# An antibody Fv against the charged helices of L-dopachrome isomerase

Charged side chains on a protein surface are already well solvated, so a binder that covers them must replace the water it displaces. The site studied here, on L-dopachrome isomerase from Clostridia, posed this problem in mixed form: its helices carried acids, bases and small nonpolar residues side by side.

Target sequence: MPFINVKISENLSDTQVDNIKSRLGKAISLIPGKSEAWLMVNIQDNCKLYFKGTNDKPTAFTDVSIFGSAAKSDCENLTAAVCDILSEEASVPSDRSYVKFKFSDKWGYDGYMF

Starting Fv: VH: DVQLQESGPGLVKPSQSLSLTCSVTGYSISRAAFLNWIRQFPGNKLEWMGYIYIRDVTGYNPSLKNRVSITRDTSKNQFFLKLNSVTAEDTARYYCTRDDVALDYWGQGTLVTVSA VL: DIVMTQSQKFMSTSVGDRVSITCKASQNVSGFVAWYQQKPGQSPKLLIYSASRRHTGVPDRFTGSGSGTDFTLTINNMKSEDLADYFCQQDYDGLLTFGAGTKLELK

The predicted pose of the binder on its target:
């Protein structure tokens, strides 16, 4: 049960959004026990993102929420994938891309808790 | 301009290992795309063998029972297939592919025959 | 394994026809289906991904539809260069599987 929430400064076409969504869907399996089957993705474009005091280059912040836990090495793999996908699809330099992980043992679905 | 080209021996003896190289131009294999090996048997059946991904993460078809390994050399922009303990049933055309949103680039394929 | 079934191995058609090729998944694969065209002596070429999205350079006469278990590739105004084998493929669970293919032939 993962959620990937992407905030991007750039305006994205429908094709860019679909490509990012699909490639993130493939990449989530880098976290053991996670797959696109339970993945939710949000892609929010046209965000007013400032990094190091500036907004003059493409910038992104990605939140990854995970039910359960993951090893740091798996998070490193997914971070590399996220940064590269956003670099290729949205022209966000990797040095202007944050990826942050949150882990929870409280995750609801269909009116119940897992 | 993305091109993939398979290379390796066309004939392999039973019980030996099959080794193939995929040479890639127009795309850096260090990027976040899945690089796959897929084979096509006589009769046209397609079988996915496995992938290598960013940071050398691999995944394999369980039906190959740990006979398969996929590696890469990013400095040469090449990735490799090794299939151990081959039999005549491994006779097929072997393709390397890129999987970005789907299998959008395929090599020409190389025929590998396993025969005594 | 998720089995992708293309029930028609061969389909007879004529230039100008509307042709529909079907593919059934053994379980719900949502929209994670792609379609490939393969001509004799050539490697497969991507036509459709995500069930309905055309790959760059694919003519508008190719359309994909379906979700869940039932998928269709439709060729409107069939042309002679469209005579080929067509394969569906799923990528729902990270274990890629293909249909056995459907060959289009002239009547």

Residues are numbered sequentially along each chain, not by an antibody convention. All structures and binding effects were evaluated computationally, and none was measured.

## CDR-H1 and the neighbouring loops

In step 1, the heavy-chain Y27N/D100L variant was predicted to perform better than the starting design, and became the running best. D100 had formed a salt bridge with target R23 but lay near the like charge of target E89. Leucine gave up both and only grazed R23, while position 27 stayed marginal to target E88. Relief of repulsion may have helped, although the mutations were not separated.

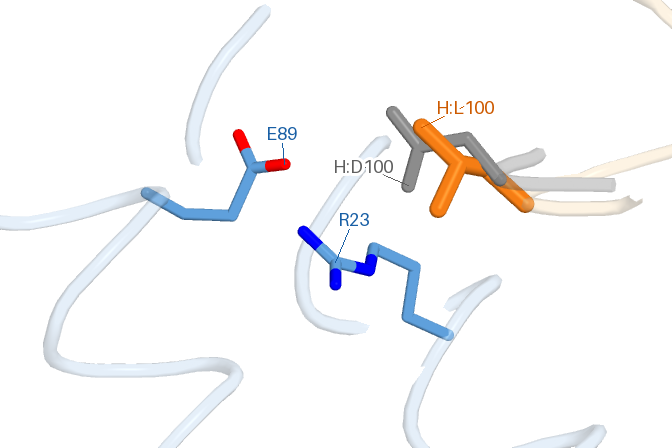
Heavy-chain D100L by target R23 and E89, with the old side chain gray, the new one orange and target residues blue. Here and below, any dashes link polar atoms that lie close in one sampled model; only those that persist from model to model count as bonds in the text.

Introduced in step 2, heavy-chain F34Y produced no net change in predicted binding and was not kept. The ring still lay against target K26, and the hydroxyl added hydrogen bonds to the K26 backbone and target S29. These perhaps only repaid the cost of desolvating it.

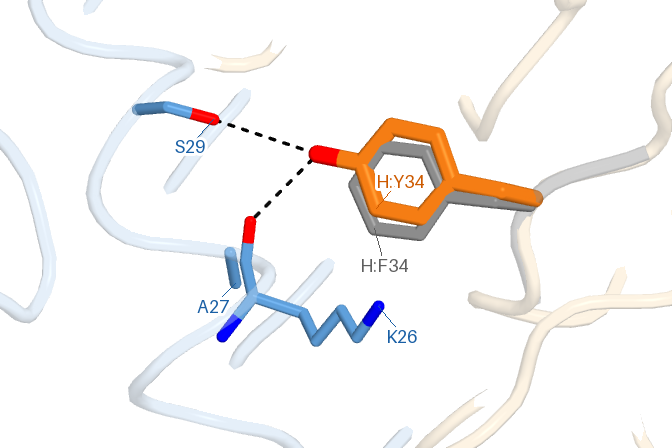
Heavy-chain F34Y with target K26, A27 and S29.

For the heavy-chain R31T/V101L variant of step 3, predicted affinity fell. R31 had paired with target D84 and E88, whereas the short, neutral threonine merely touched E88. Position 101 meanwhile shifted from target S22 to N19 and R23. The lost salt bridges were a plausible cause, though not an isolated one.

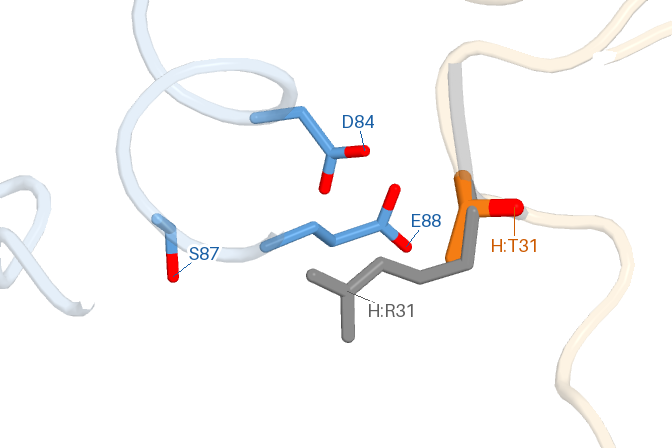
Heavy-chain R31T with target D84, S87 and E88.

In step 4, the computed affinity of heavy-chain I54V with light-chain F32L came out behind the running best. I54 had spanned target A80, A81 and D84, but valine, one carbon smaller, reached only A81. The light-chain leucine kept target E36 and lost A37. Either reduction in contact could have contributed.

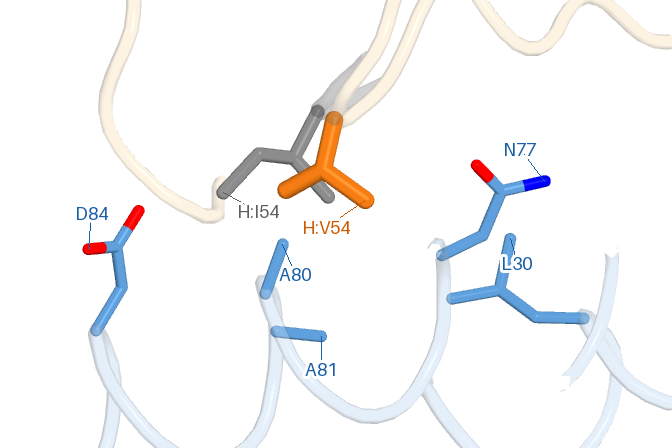
Heavy-chain I54V with target L30, N77, A80, A81 and D84.

Heavy-chain A32I, in step 5, pushed predicted binding sharply downward. A32 had nestled against target A81 and D84, with backbone-mediated hydrogen bonds to R23 and D84. Isoleucine retained only a glancing contact with D84, and heavy-chain R31 lost E88 as well. The branched side chain probably held the loop away from a surface that left it no room.

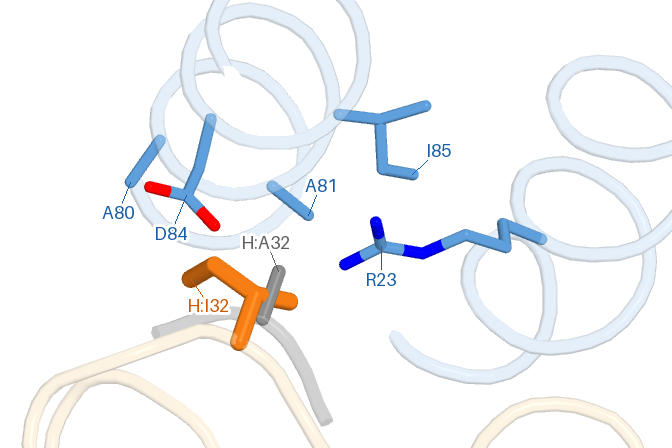
Heavy-chain A32I with target R23, A80, A81, D84 and I85.

In step 6, heavy-chain R31P proved a clear loser, with a large drop in modelled binding. Proline touched target D84 but could form no salt bridges. Heavy-chain A32 and Y53 lost target A81, and I54 lost D84; new contacts elsewhere, including a hydrogen bond from heavy-chain S30 to E88, did not compensate. Both the missing charge and proline's constrained backbone may have mattered.

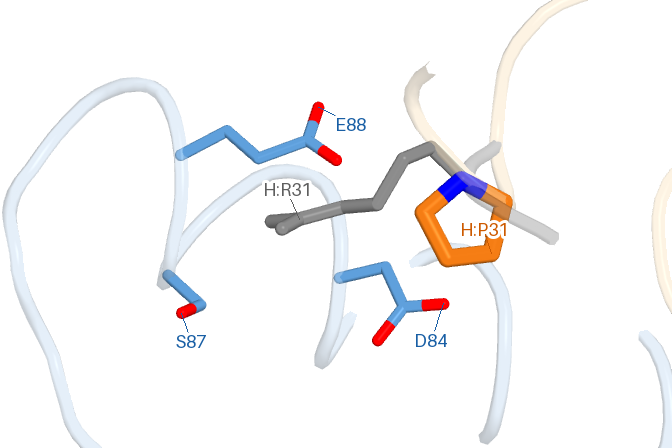
Heavy-chain R31P with target D84, S87 and E88.

## CDR-H2 and the light-chain edge

In step 7, the variant combining heavy-chain Y53K with light-chain Y49A was predicted to perform far worse than the running best. Y53 had covered target L30 and A81, a nonpolar patch that would be expected to suit a ring better than a charge, while Y49 had only skimmed target D18. The variant could not be placed reliably on the target, so its contacts offered no explanation.

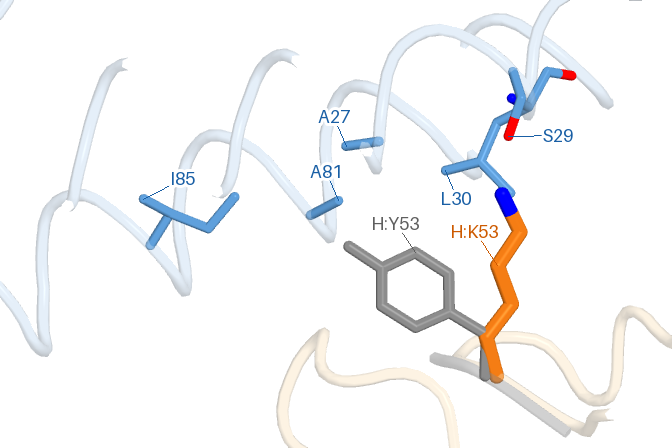
Heavy-chain Y53K, laid onto the earlier design's pose, with target A27, S29, L30, A81 and I85.

Introduced together in step 8, heavy-chain L35W and light-chain R53K produced a predicted gain in binding, and both were carried forward. Position 35 made no persistent target contact before or after. Lysine preserved the salt bridge to target D18 but came near the like charge of target K21. The contacts did not account for the gain, though tryptophan might have acted within the Fv.

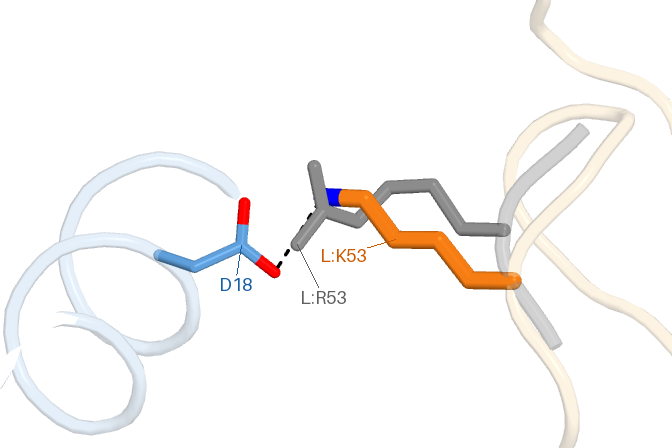
Light-chain R53K with target D18.

With heavy-chain R55D in step 9, predicted affinity fell. Arginine had formed a salt bridge with target E76, hydrogen-bonded to N77 and rested against A80. Aspartate scarcely reached any of them, presumably being both too short and of the same charge as E76.

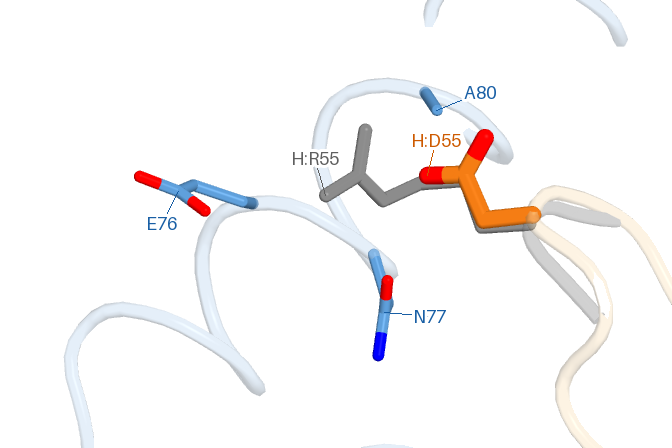
Heavy-chain R55D with target E76, N77 and A80.

## Around target E88 and K26

In step 10, the computed affinity of the heavy-chain N27Y variant came out ahead, making it the running best. The restored tyrosine lay against target E88 and hydrogen-bonded to it, where asparagine had hardly made contact. This suggested that D100L had driven the gain in step 1, although the background had since changed.

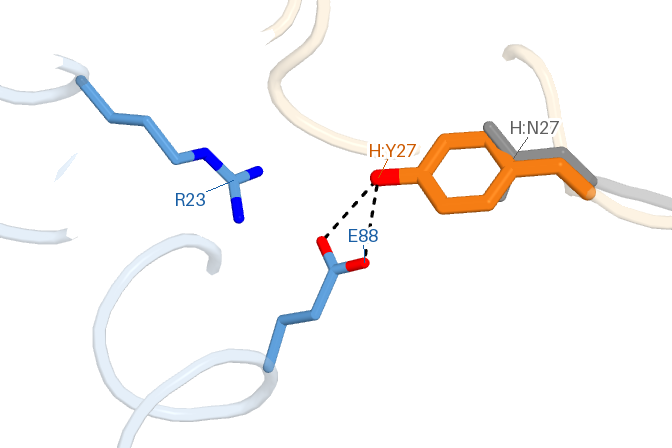
Heavy-chain N27Y with target R23 and E88.

Step 11, heavy-chain D99P with light-chain Y49F, pushed predicted binding downward. Proline abandoned the salt bridge to target K26, and phenylalanine lost a faint contact with target D18. The salt bridge seemed the larger sacrifice, though neither mutation was tried alone.

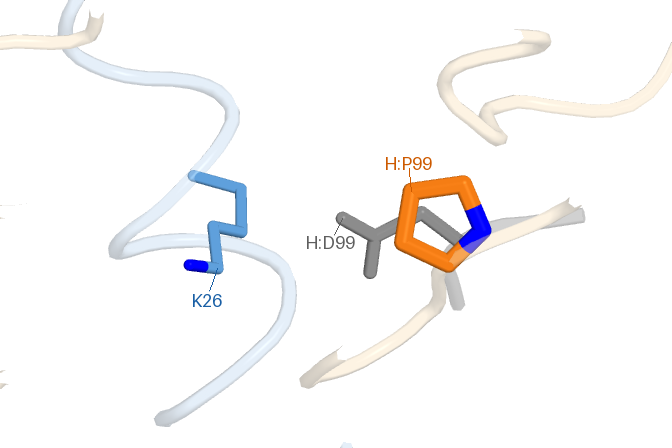
Heavy-chain D99P with target K26.

Heavy-chain F34L, in step 12, was neutral for modelled binding and was not adopted. Leucine still met target K26, although heavy-chain Y53 and I54 slipped from target A81 and D84, respectively. Taken with F34Y, this implied that position 34 needed neither an aromatic ring nor a hydroxyl.

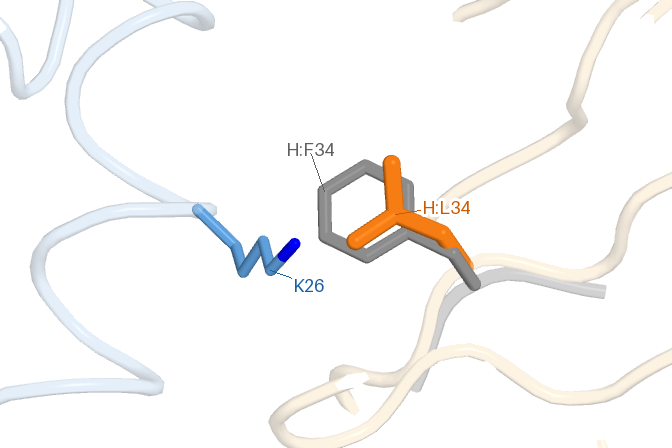
Heavy-chain F34L with target K26.

## Charge pairs and their surroundings

In step 13, the heavy-chain R31N/V57Q variant was predicted to perform far worse than the running best. Asparagine hydrogen-bonded to target E88 but lost D84 and the ionic pairing. Glutamine kept valine's contact with target L30 and lost N77. A neutral hydrogen bond appeared a poor substitute for arginine, although V57Q may have shared the cost.

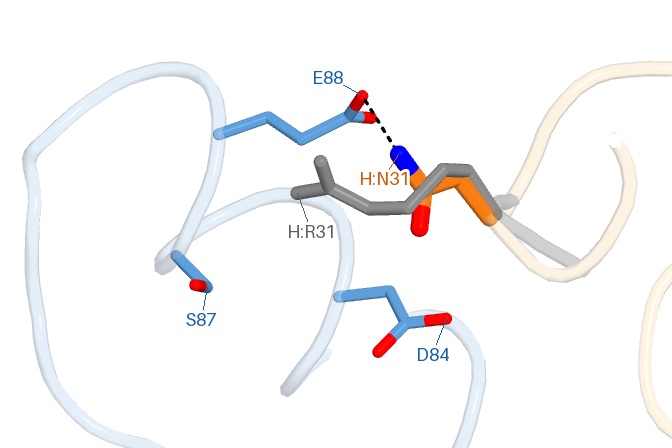
Heavy-chain R31N with target D84, S87 and E88.

Introduced in step 14, heavy-chain R31Y/L100E produced a large loss in predicted binding. Tyrosine only brushed target D84 and E88, and heavy-chain A32 lost its backbone hydrogen bond to D84. Glutamate restored a salt bridge to target R23 but sat near E88 and E89. The pair thus removed a cation from this acidic region and added an anion, and either could have hurt.

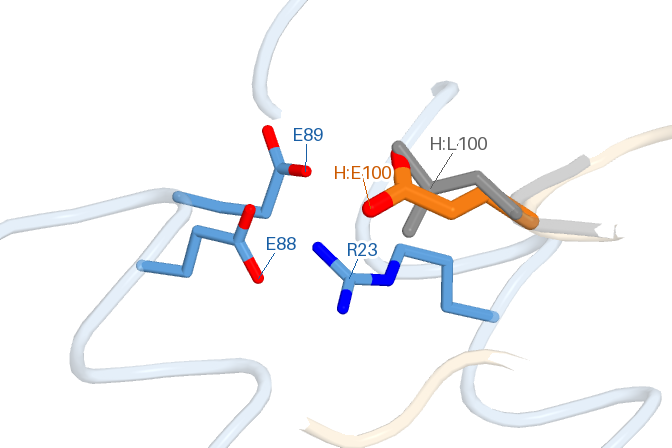
Heavy-chain L100E with target R23, E88 and E89.

For heavy-chain R55H/V57S in step 15, predicted affinity fell. Histidine kept the hydrogen bond to target N77 and the contact with A80, but lost E76. Serine gave up N77 and barely reached target L30. The result agreed with R55D in suggesting a role for the E76 salt bridge, though the smaller residue at 57 may also have counted.

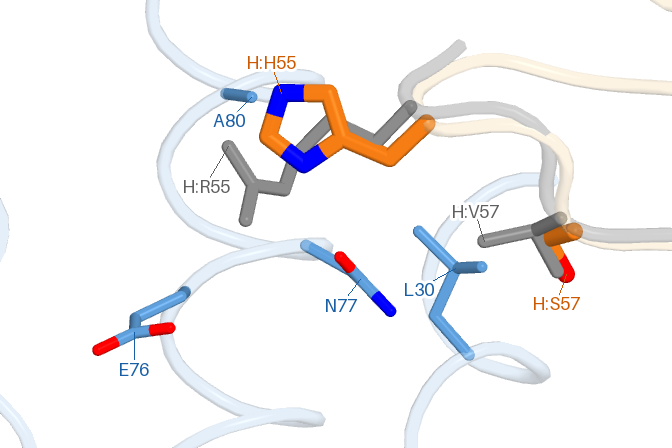
Heavy-chain R55H/V57S with target L30, E76, N77 and A80.

In step 16, the computed affinity of heavy-chain L100Y/V101T came out even, and the running best stood. Tyrosine kept leucine's contact with target R23, reached E88 and hydrogen-bonded to R23 and E89, while threonine met target S22 as valine had. Light-chain Y49 also gained a hydrogen bond to target D18. As in step 2, added polar contacts brought no evident benefit.

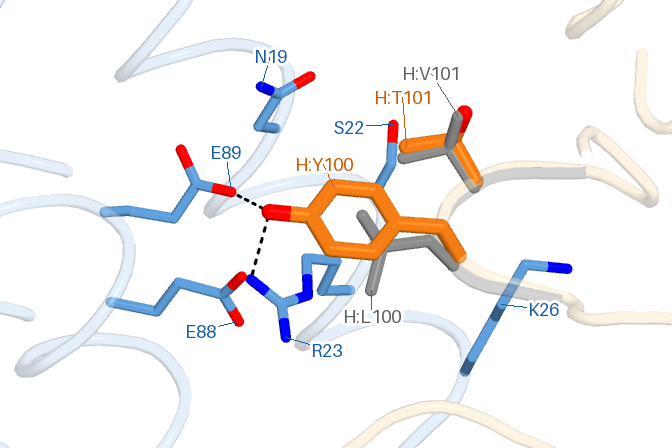
Heavy-chain L100Y/V101T with target N19, S22, R23, K26, E88 and E89.

## The whole interface

The best design overall emerged from step 10. It differed from the start by heavy-chain L35W and D100L and light-chain R53K. Its interface was modelled with confidence, and it was predicted to bind far better than the starting Fv.

Final Fv: VH: DVQLQESGPGLVKPSQSLSLTCSVTGYSISRAAFWNWIRQFPGNKLEWMGYIYIRDVTGYNPSLKNRVSITRDTSKNQFFLKLNSVTAEDTARYYCTRDLVALDYWGQGTLVTVSA VL: DIVMTQSQKFMSTSVGDRVSITCKASQNVSGFVAWYQQKPGQSPKLLIYSASKRHTGVPDRFTGSGSGTDFTLTINNMKSEDLADYFCQQDYDGLLTFGAGTKLELK

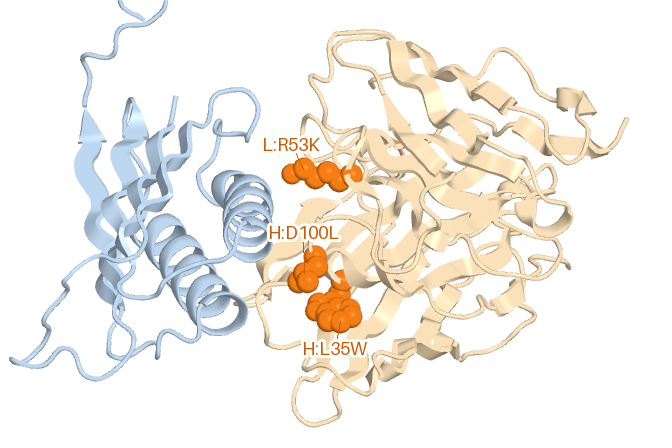
The final complex, with the target pale blue, the binder pale orange and the side chains that differ from the start as orange spheres.

The predictions favored long cations facing the target's acids: heavy-chain R31 at D84 and E88, and heavy-chain R55 at E76. They also favored a small residue at heavy-chain 32 and tyrosine over asparagine at heavy-chain 27. Paired mutations gave weaker support for heavy-chain D99 opposite target K26, and for heavy-chain Y53, I54 and V57 over the patch around target L30, A80 and A81. Heavy-chain W35 and light-chain K53 were favored only as a pair, while heavy-chain 34 accepted phenylalanine, tyrosine or leucine.

Bulk at heavy-chain 32, replacement of either heavy-chain arginine and shorter side chains over the nonpolar patch all accompanied predicted losses. At heavy-chain 100, the predictions leaned toward an uncharged leucine or tyrosine, probably because an acid that paired with target R23 also had to sit beside E89.